One tyrosine stands out at this binding site. It is the only aromatic side chain in a patch otherwise built from small residues such as glycine, alanine, serine and threonine, with some larger polar or charged ones and a valine. The target is the Tail protein from Chloroflexi bacterium RBG_16_57_11, and the sequence used here may be only one domain of it.

Target sequence: MLADTVRSGQTTVTTAGTAVRLSSATIRCTRVTIQALDGNTGAIYVGNDGAGDVTSANGFVLGATAGTNDRLTLDVADLAKVWIDSAVNGEGVSWIAEVV

The binder is a 78-residue helical miniprotein.

Starting binder sequence: SNMIRKIIEFFESGNFTAKEALDFLNNAISSGELSRSDKKAAARFAERLFLMVKEGSSPEELAQLSEEAVEVFKEALQ

Here is the predicted structure of the unmutated complex.
């Protein structure tokens, strides 16, 4: 099934060490692209907080340098199941999701 | 700068947890008083402290980080 439309947004980690979901509510999708915000000083860690992997040791790292390892595309069904964290408060990502 | 001196004094005190140090560095980064390069240096220490908060650390690991931070920021002050 082809995506009907897109949704986009920005998600920030207000407090370093407190992982947040890309969306607090379910947003069903087929694919999401996640990109670190240009203003980030440090890296963003992407993963699953329920598995404890959203850390600088185990997370998928999005770098702070624009255009260099700063984005990731995932085939996932629900934005609310993708988590990010950061060591620096207030840093985050933009994302765009293909929605059915 | 005045914020770099505060960072040095904080780490020289030796009286803090990894969480307190992480919070201190985040306040310094958001203060508007650090250059881009100094923010990046602070962020690198924040990443190590972040892992210590998540997984725990020994007093020796925290003391080593403190010595390194003092050295880096004293050089930045010059």
């Amino acid at each position: 099934m082809l995506a009907d439309t897109v949704r986009s947004g920005q998600t920030t980690v207000t407090t370093a060490g407190t992982a947040v979901r890309l969306s607090s509510a379910t947003i069903r999708c087929t694919r999401v692209t996640i990109q670190a915000l240009d203003g980030n000083t440090g890296a963003i860690y992407v993963g699953n907080d329920g598995a404890g992997d959203v850390t600088s040791a185990n997370g998928f790292v999005l770098g702070a340098t624009a255009g260099t390892n700063d984005r990731l595309t995932l085939d996932v069904a629900d934005l609310a199941k993708v988590w990010i964290d950061s060591a620096v408060n207030g840093e985050g990502v933009s994302w765009i999701a293909e929605v059915v | 700068s005045n914020m770099i001196r505060k960072i040095i004094e904080f780490f020289e005190s030796g009286n803090f947890t990894a969480k307190e140090a992480l919070d201190f560095l985040n306040n310094a980064i958001s203060s508007g008083e650090l250059s881009r390069s100094d923010k990046k240096a602070a962020a690198r220490f924040a990443e190590r402290l972040f892992l210590m908060v998540k997984e725990g650390s020994s007093p020796e690991e925290l003391a080593q980080l403190s010595e390194e931070a003092v050295e880096v920021f004293k050089e930045a002050l010059q």

Every structure and every binding outcome described here is computed; none has been measured in a laboratory.

The tyrosine is the target's Tyr45, on a strand. Close by are the target's Asp85, which is negatively charged, and the loops that carry Ala16, Gly17, Thr41, Ala43, Thr55, Ala87 and Val88. The starting binder meets this surface with helices 2 and 3. From helix 2, Asn26 hydrogen-bonds to the backbone of the target's Ala87 and Asn89, and Ile29 rests against Val88. From helix 3, Phe50 lies across Tyr45, Asp85 and their neighbors, Glu47 hydrogen-bonds to Tyr45, Leu51 meets Ala57, and Lys54 pairs its positive charge with Asp85.

Each trial below makes one substitution in the reference, meaning the best design so far. A substitution is carried forward only if the predictions favor it over that reference.

Q: A colleague thinks the L22F variant binds the target more poorly than the reference, here the starting design. Is that true?

A: No, it is predicted to bind more strongly, so Phe22 joins the reference. Leu22, on helix 2, has only slight contact with the target's Ala87, while Phe22 sits against both Ala16 and Ala87. The larger side chain probably helps by covering more of this nonpolar spot. Elsewhere, the binder's Lys39 now meets Thr41 and Glu47 hydrogen-bonds to the backbone of Ala43, but Lys54 loses its salt bridge with Asp85.

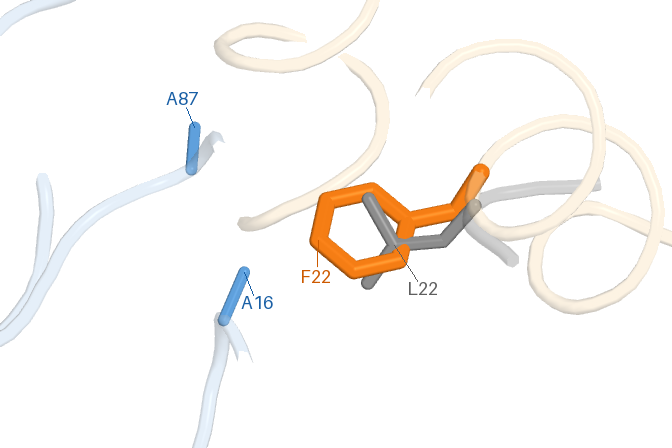
L22F in close-up, with the old side chain in gray, the new one in orange, and the target's Ala16 and Ala87 in blue. Only one of the repeated predictions is pictured each time, with dashes for its possible hydrogen bonds; the text counts only contacts that most of the models share.

Q: True or false: the R44K variant would outperform the reference in binding the target.

A: False, the two are predicted to tie, and the reference keeps Arg44. This helix 3 residue has no steady contact with the target, either as arginine or as lysine. The substitution also preserves the positive charge, so a small effect is unsurprising.

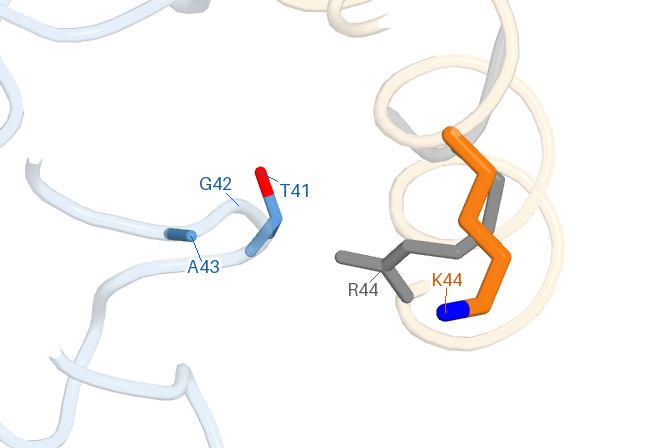
R44K in close-up, with the target's Thr41, Gly42 and Ala43.

Q: How's binding affected by F50H?

A: Positively, according to the predictions, and His50 is carried forward alongside Phe22. Phe50 touches the target's Gly17, Tyr45, Thr55, Asp85, Ser86 and Ala87. His50 touches fewer residues, keeping Tyr45, Thr55 and Asp85, but it adds a hydrogen bond to Asp85. A likely reason for the gain is that histidine is still aromatic, yet polar enough to suit an acidic neighbor. Lys54 also regains its salt bridge with Asp85 and its contact with Thr55, while Lys39 lets go of Thr41.

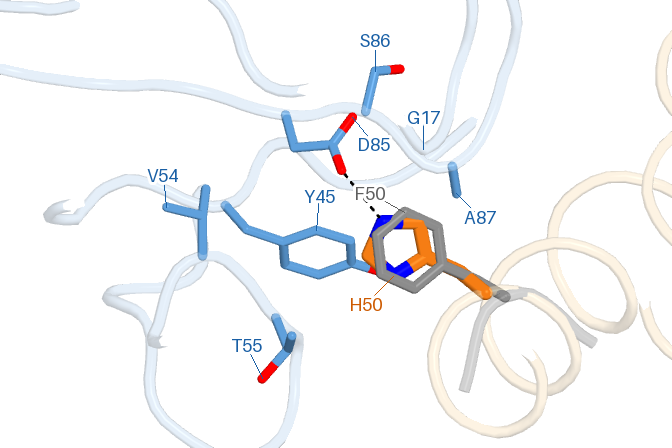
F50H in close-up, with target residues including Tyr45, Thr55 and Asp85.

Q: My colleague expects the R36N variant to bind more poorly than the reference. Is that right?

A: No, binding is predicted to be comparable, and Arg36 stays. On helix 3, Arg36 hydrogen-bonds to the backbone of the target's Asn40. The shorter Asn36 has no steady contact with the target. The binder's Glu55 gains a hydrogen bond to Asn58, which may offset the loss, though the contacts can't settle that.

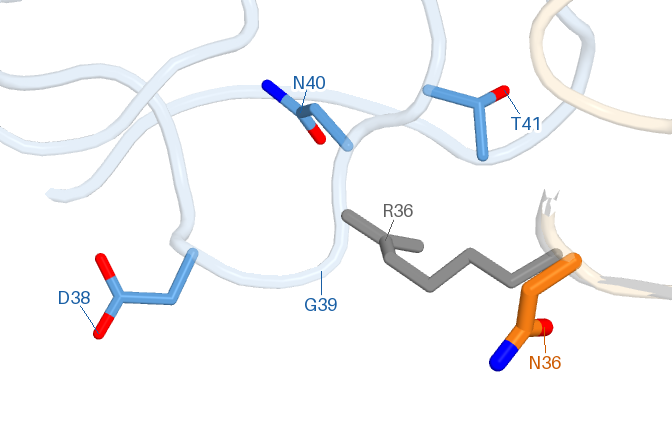
R36N in close-up, with the target's Asp38, Gly39, Asn40 and Thr41.

Q: True or false: K54Q would make a stronger binder than the reference.

A: False, the two are expected to tie, so Lys54 remains. Lys54, on helix 3, hydrogen-bonds to the backbone of the target's Gly17, touches Gly17 and Thr55, and forms a salt bridge with Asp85. Gln54 keeps the hydrogen bond and the Thr55 contact but, being uncharged, gives up the salt bridge. The prediction suggests that this charge pair is not essential.

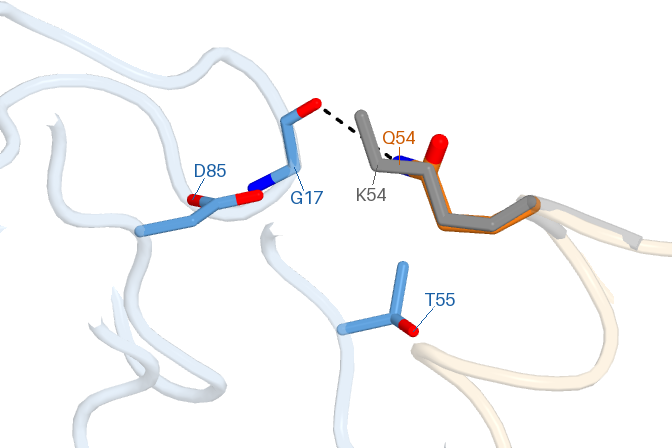
K54Q in close-up, with the target's Gly17, Thr55 and Asp85.

Q: How's binding affected by R44K, now that the reference carries His50?

A: It isn't, really, as far as the predictions show. Neither Arg44 nor Lys44 has a steady target contact, just as before His50 was in place. The reference is unchanged.

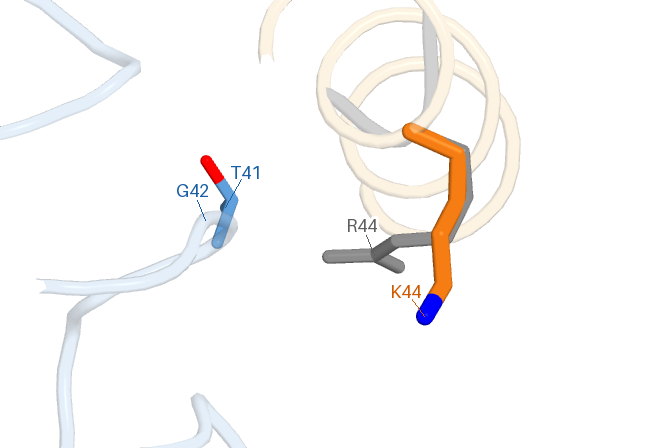
R44K in close-up on the reference with His50, with the target's Thr41 and Gly42.

Q: Is it true, as my colleague suspects, that the R44A variant binds less well than the reference?

A: No, the predicted binding is comparable, and Arg44 is kept. Alanine removes both the charge and most of the side chain's length. Since Arg44 has no steady hold on the target to begin with, there is probably little to lose.

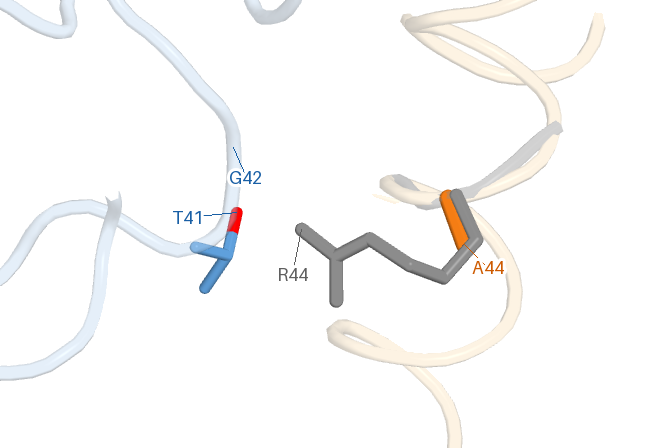
R44A in close-up, with the target's Thr41 and Gly42.

Q: True or false: the R36Y variant would beat the reference at binding the target.

A: False, it is predicted to come out level, and the reference stands. Arg36's hydrogen bond to the backbone of the target's Asn40 disappears, and Tyr36 rests against Thr41 instead. One modest contact seems to replace another, which would fit the tie.

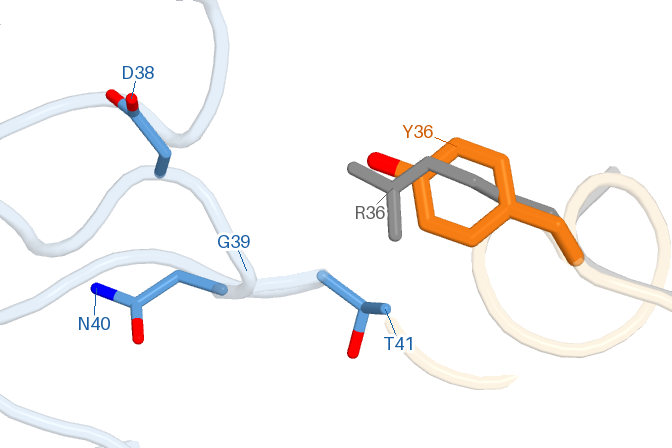
R36Y in close-up, with the target's Asp38, Gly39, Asn40 and Thr41.

Q: What does A43L do to binding?

A: It harms it badly, the predictions say, so the binder keeps Ala43. This small helix 3 residue sits against the target's Thr41. With Leu43, the modelling no longer yields a placement on the target that can be trusted, so there are no new contacts to interpret. The likeliest explanation is size: leucine may be too bulky for the space beside Thr41.

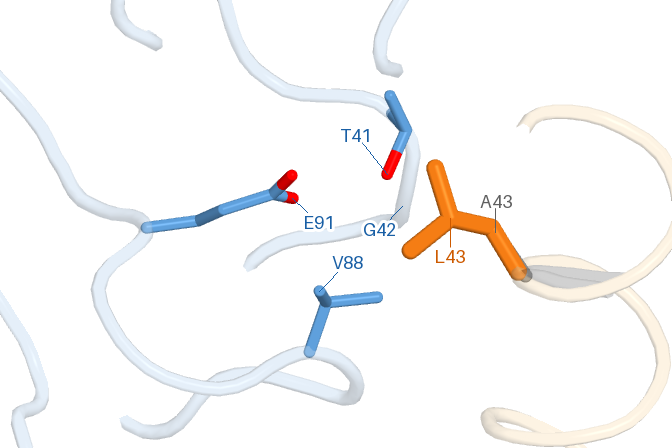
A43L in close-up, laid onto the earlier design's pose, with the target's Thr41, Gly42, Val88 and Glu91.

Q: A colleague believes the K54W variant binds more poorly than the reference. Would you agree?

A: No, the two are predicted to bind comparably, and Lys54 stays. Trp54 gives up the salt bridge with the target's Asp85 and everything Lys54 does at Gly17. It keeps Thr55 and adds contact with Gly52. The broad aromatic surface may make up for the lost polar contacts.

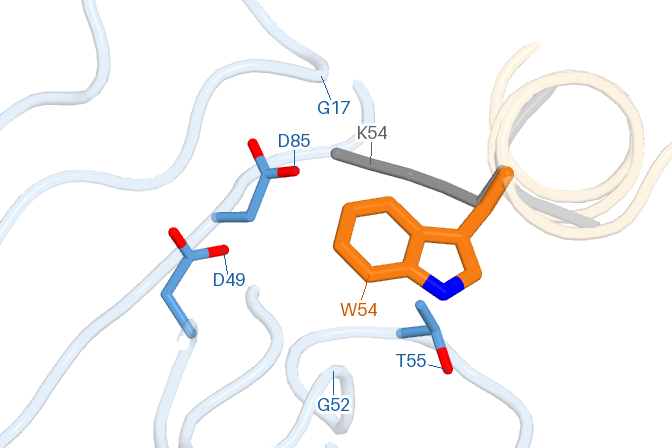
K54W in close-up, with target residues including Gly17, Gly52, Thr55 and Asp85.

Q: True or false: A43F would improve on the reference.

A: False, it is predicted to do far worse, and Ala43 remains. Ala43 fits against the target's Thr41, but with Phe43 the model again fails to settle on a reliable position for the binder. As with leucine, the side chain is probably too large for this place.

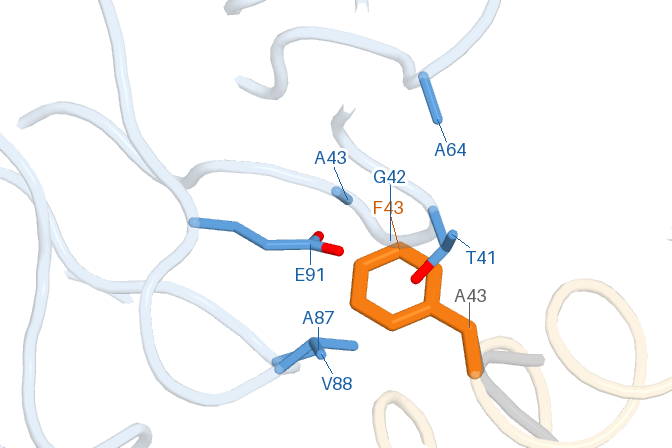
A43F in close-up, laid onto the earlier design's pose, with target residues including Thr41, Ala43, Ala87 and Val88.

Q: How's binding affected by F22R?

A: Very negatively, by the predictions, and Phe22 holds its place on helix 2. Phe22 rests against the target's Ala16 and Ala87, both small and nonpolar. Arg22 leaves the modelled complex without a dependable arrangement. A charged side chain is probably a poor partner for those two alanines.

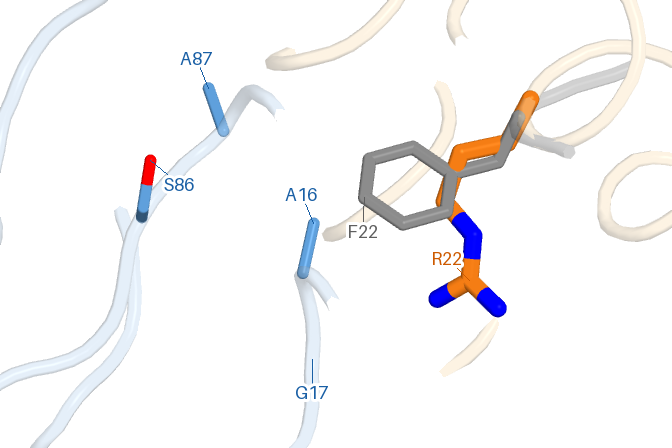
F22R in close-up, with the target's Ala16, Gly17, Ser86 and Ala87.

Q: My colleague says the A43V variant is a poorer binder than the reference. Is that so?

A: No, binding is predicted to be comparable, though not improved, so Ala43 stays. Val43 keeps the contact with the target's Thr41 and adds Val88. In exchange, the binder's Ile29 loses its own contact with Val88, while Glu55 gains a hydrogen bond to Asn58. Valine is only a little larger than alanine, which may be why it is tolerated.

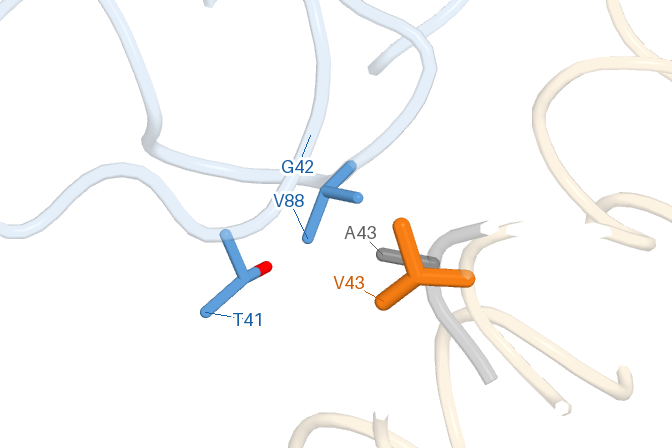
A43V in close-up, with the target's Thr41, Gly42 and Val88.

Q: True or false: the R44E variant would outdo the reference in binding the target.

A: False, a tie is predicted, and Arg44 is retained. Even this reversal of charge has little effect, probably because neither Arg44 nor Glu44 holds steadily to the target. Glu55 picks up a hydrogen bond to the target's Asn58, with no predicted gain overall.

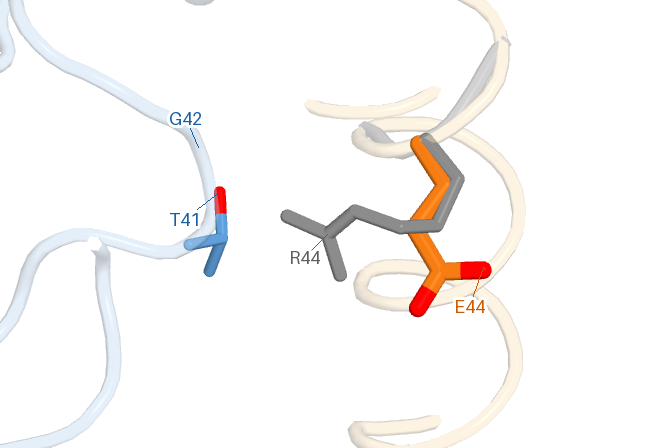
R44E in close-up, with the target's Thr41 and Gly42.

Q: How's binding affected by K54E?

A: Strongly for the worse, the predictions indicate, and Lys54 is kept. Glu54 holds on only to the target's Thr55, losing both the hydrogen bond to the backbone of Gly17 and the salt bridge with Asp85. The probable problem is charge: Glu54 brings a second negative group towards Asp85, which neither glutamine nor tryptophan does.

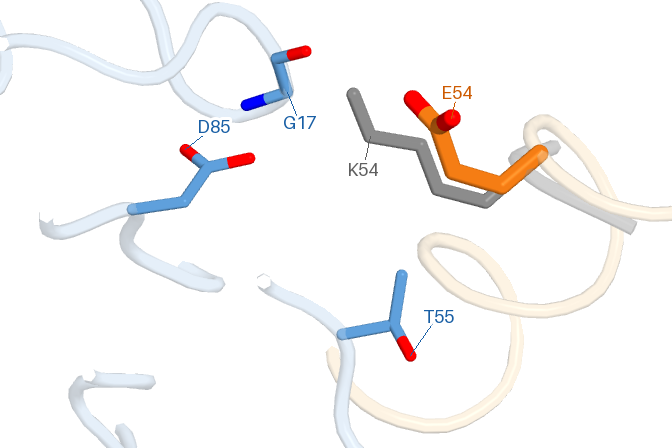
K54E in close-up, with the target's Gly17, Thr55 and Asp85.

Q: Is my colleague right that the E47K variant binds the target more poorly than the reference?

A: Yes, your colleague is right: it is predicted to bind far more weakly, so Glu47 stays on helix 3. In the reference, Glu47 hydrogen-bonds to the backbone of the target's Ala43 and touches Ala43 and Ala87. Lys47 loses all of that and meets Ser56 instead. Reversing the charge probably costs the binder a well-matched polar contact.

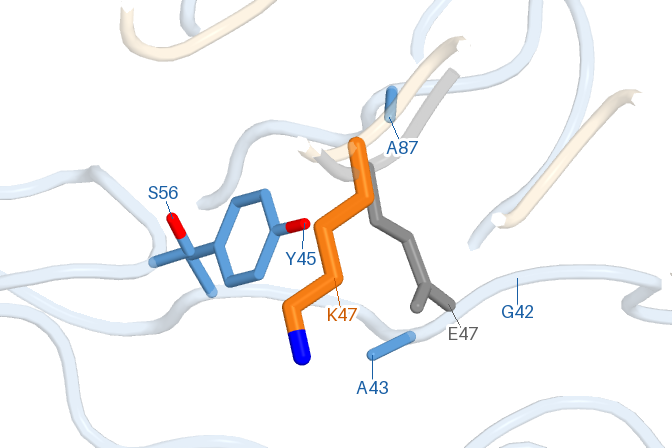
E47K in close-up, with target residues including Ala43, Tyr45, Ser56 and Ala87.

Q: True or false: the N26F variant would bind the target better than the reference does.

A: False, it is predicted to be far worse, and Asn26 remains. From helix 2, Asn26 hydrogen-bonds to the backbone of the target's Ala87 and Asn89 and rests against Val88 and Asn89. With Phe26, the prediction offers no binding arrangement worth relying on. Phenylalanine's side chain can't form those hydrogen bonds, and it is also much larger; either could be to blame.

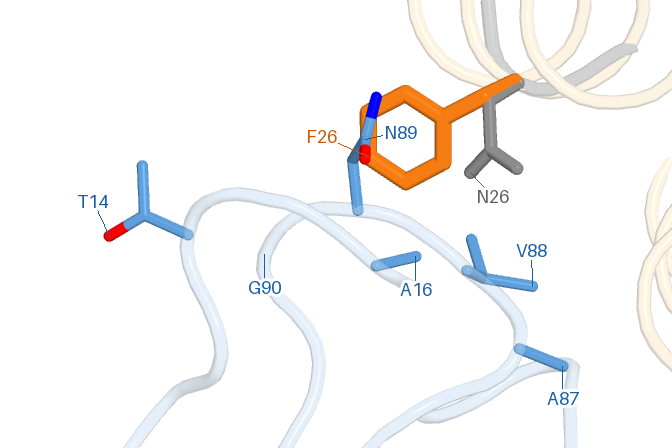
N26F in close-up, laid onto the earlier design's pose, with target residues including Ala87, Val88 and Asn89.

Q: How's binding affected by H50N?

A: Negatively, and by a wide margin in the predictions, so His50 stays. His50 touches the target's Tyr45, Thr55 and Asp85 and hydrogen-bonds to Asp85. Asn50 keeps none of this and just grazes Gly17. Asparagine is polar but smaller and not aromatic, so polarity alone is probably not enough here. Lys39 regains Thr41, but Phe22 loses its contact with Ala87.

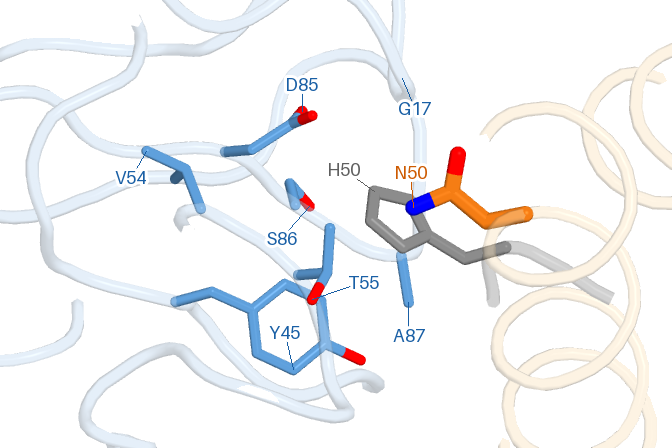
H50N in close-up, with target residues including Gly17, Tyr45, Thr55 and Asp85.

Q: A colleague thinks F22M binds more poorly than the reference. True?

A: No, the predicted binding is comparable, and Phe22 is kept. Met22 touches the target's Ala16 and Ala87 only lightly, where Phe22 sits firmly against both. Methionine is also nonpolar and fairly long, which may be enough here. Glu55 gains a hydrogen bond to Asn58 as well, so the tie can't be put down to position 22 alone.

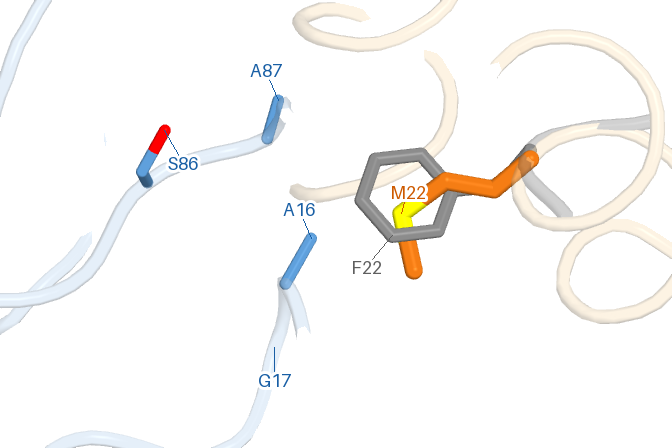
F22M in close-up, with the target's Ala16, Gly17, Ser86 and Ala87.

The best design overall is therefore the starting binder with two substitutions, L22F and F50H. Each is favored when added in its turn, and together they are predicted to bind far better than the start.

Final binder sequence: SNMIRKIIEFFESGNFTAKEAFDFLNNAISSGELSRSDKKAAARFAERLHLMVKEGSSPEELAQLSEEAVEVFKEALQ

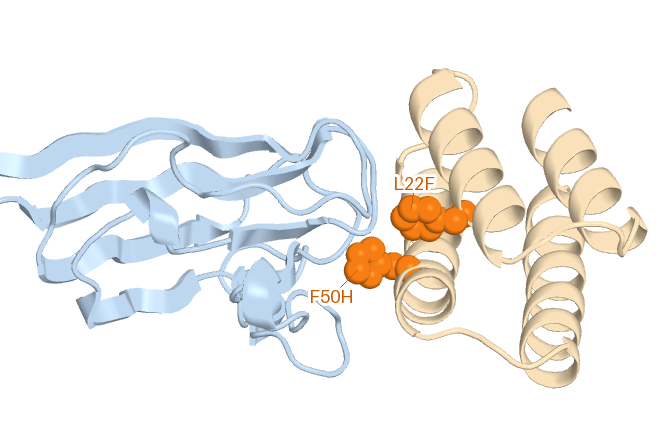
The whole final complex, with the target in pale blue, the binder in pale orange, and the side chains that differ from the start as orange spheres.

What does this target want from a binder? The predictions favor a partner that matches small nonpolar patches with nonpolar side chains and answers the polar spots between them precisely.

Position 50 faces the target's Tyr45, Thr55 and Asp85. It does best with histidine, which is both aromatic and able to hydrogen-bond to the acid. Phenylalanine is predicted to be weaker, and asparagine much weaker than histidine. Position 22 wants a sizeable nonpolar side chain against Ala16 and Ala87: phenylalanine is favored over leucine, methionine comes out level with phenylalanine, and charged arginine is best avoided.

Position 43 needs to stay small beside Thr41. Alanine and valine are predicted to serve equally well, while leucine and phenylalanine are heavily disfavored. Positions 26 and 47 each supply hydrogen bonds to the target's backbone, from asparagine and glutamate respectively. Only one replacement was tried at each, phenylalanine and lysine, and both are predicted to be severely damaging, so other choices there remain open.

Position 54, near Asp85, accepts lysine, glutamine or tryptophan with similar predicted binding. The thing to avoid there is a negative charge. Position 36 is also forgiving, since asparagine and tyrosine match arginine despite their different contacts. Position 44 has no steady contact with the target, and lysine, alanine and glutamate all leave predicted binding about the same, so it is a poor place to look for gains.

Ile29, against the target's Val88, and Leu51, against Ala57, complete the interface. No trial changes either one, so their importance is a reasonable guess from their contacts, not something these comparisons show.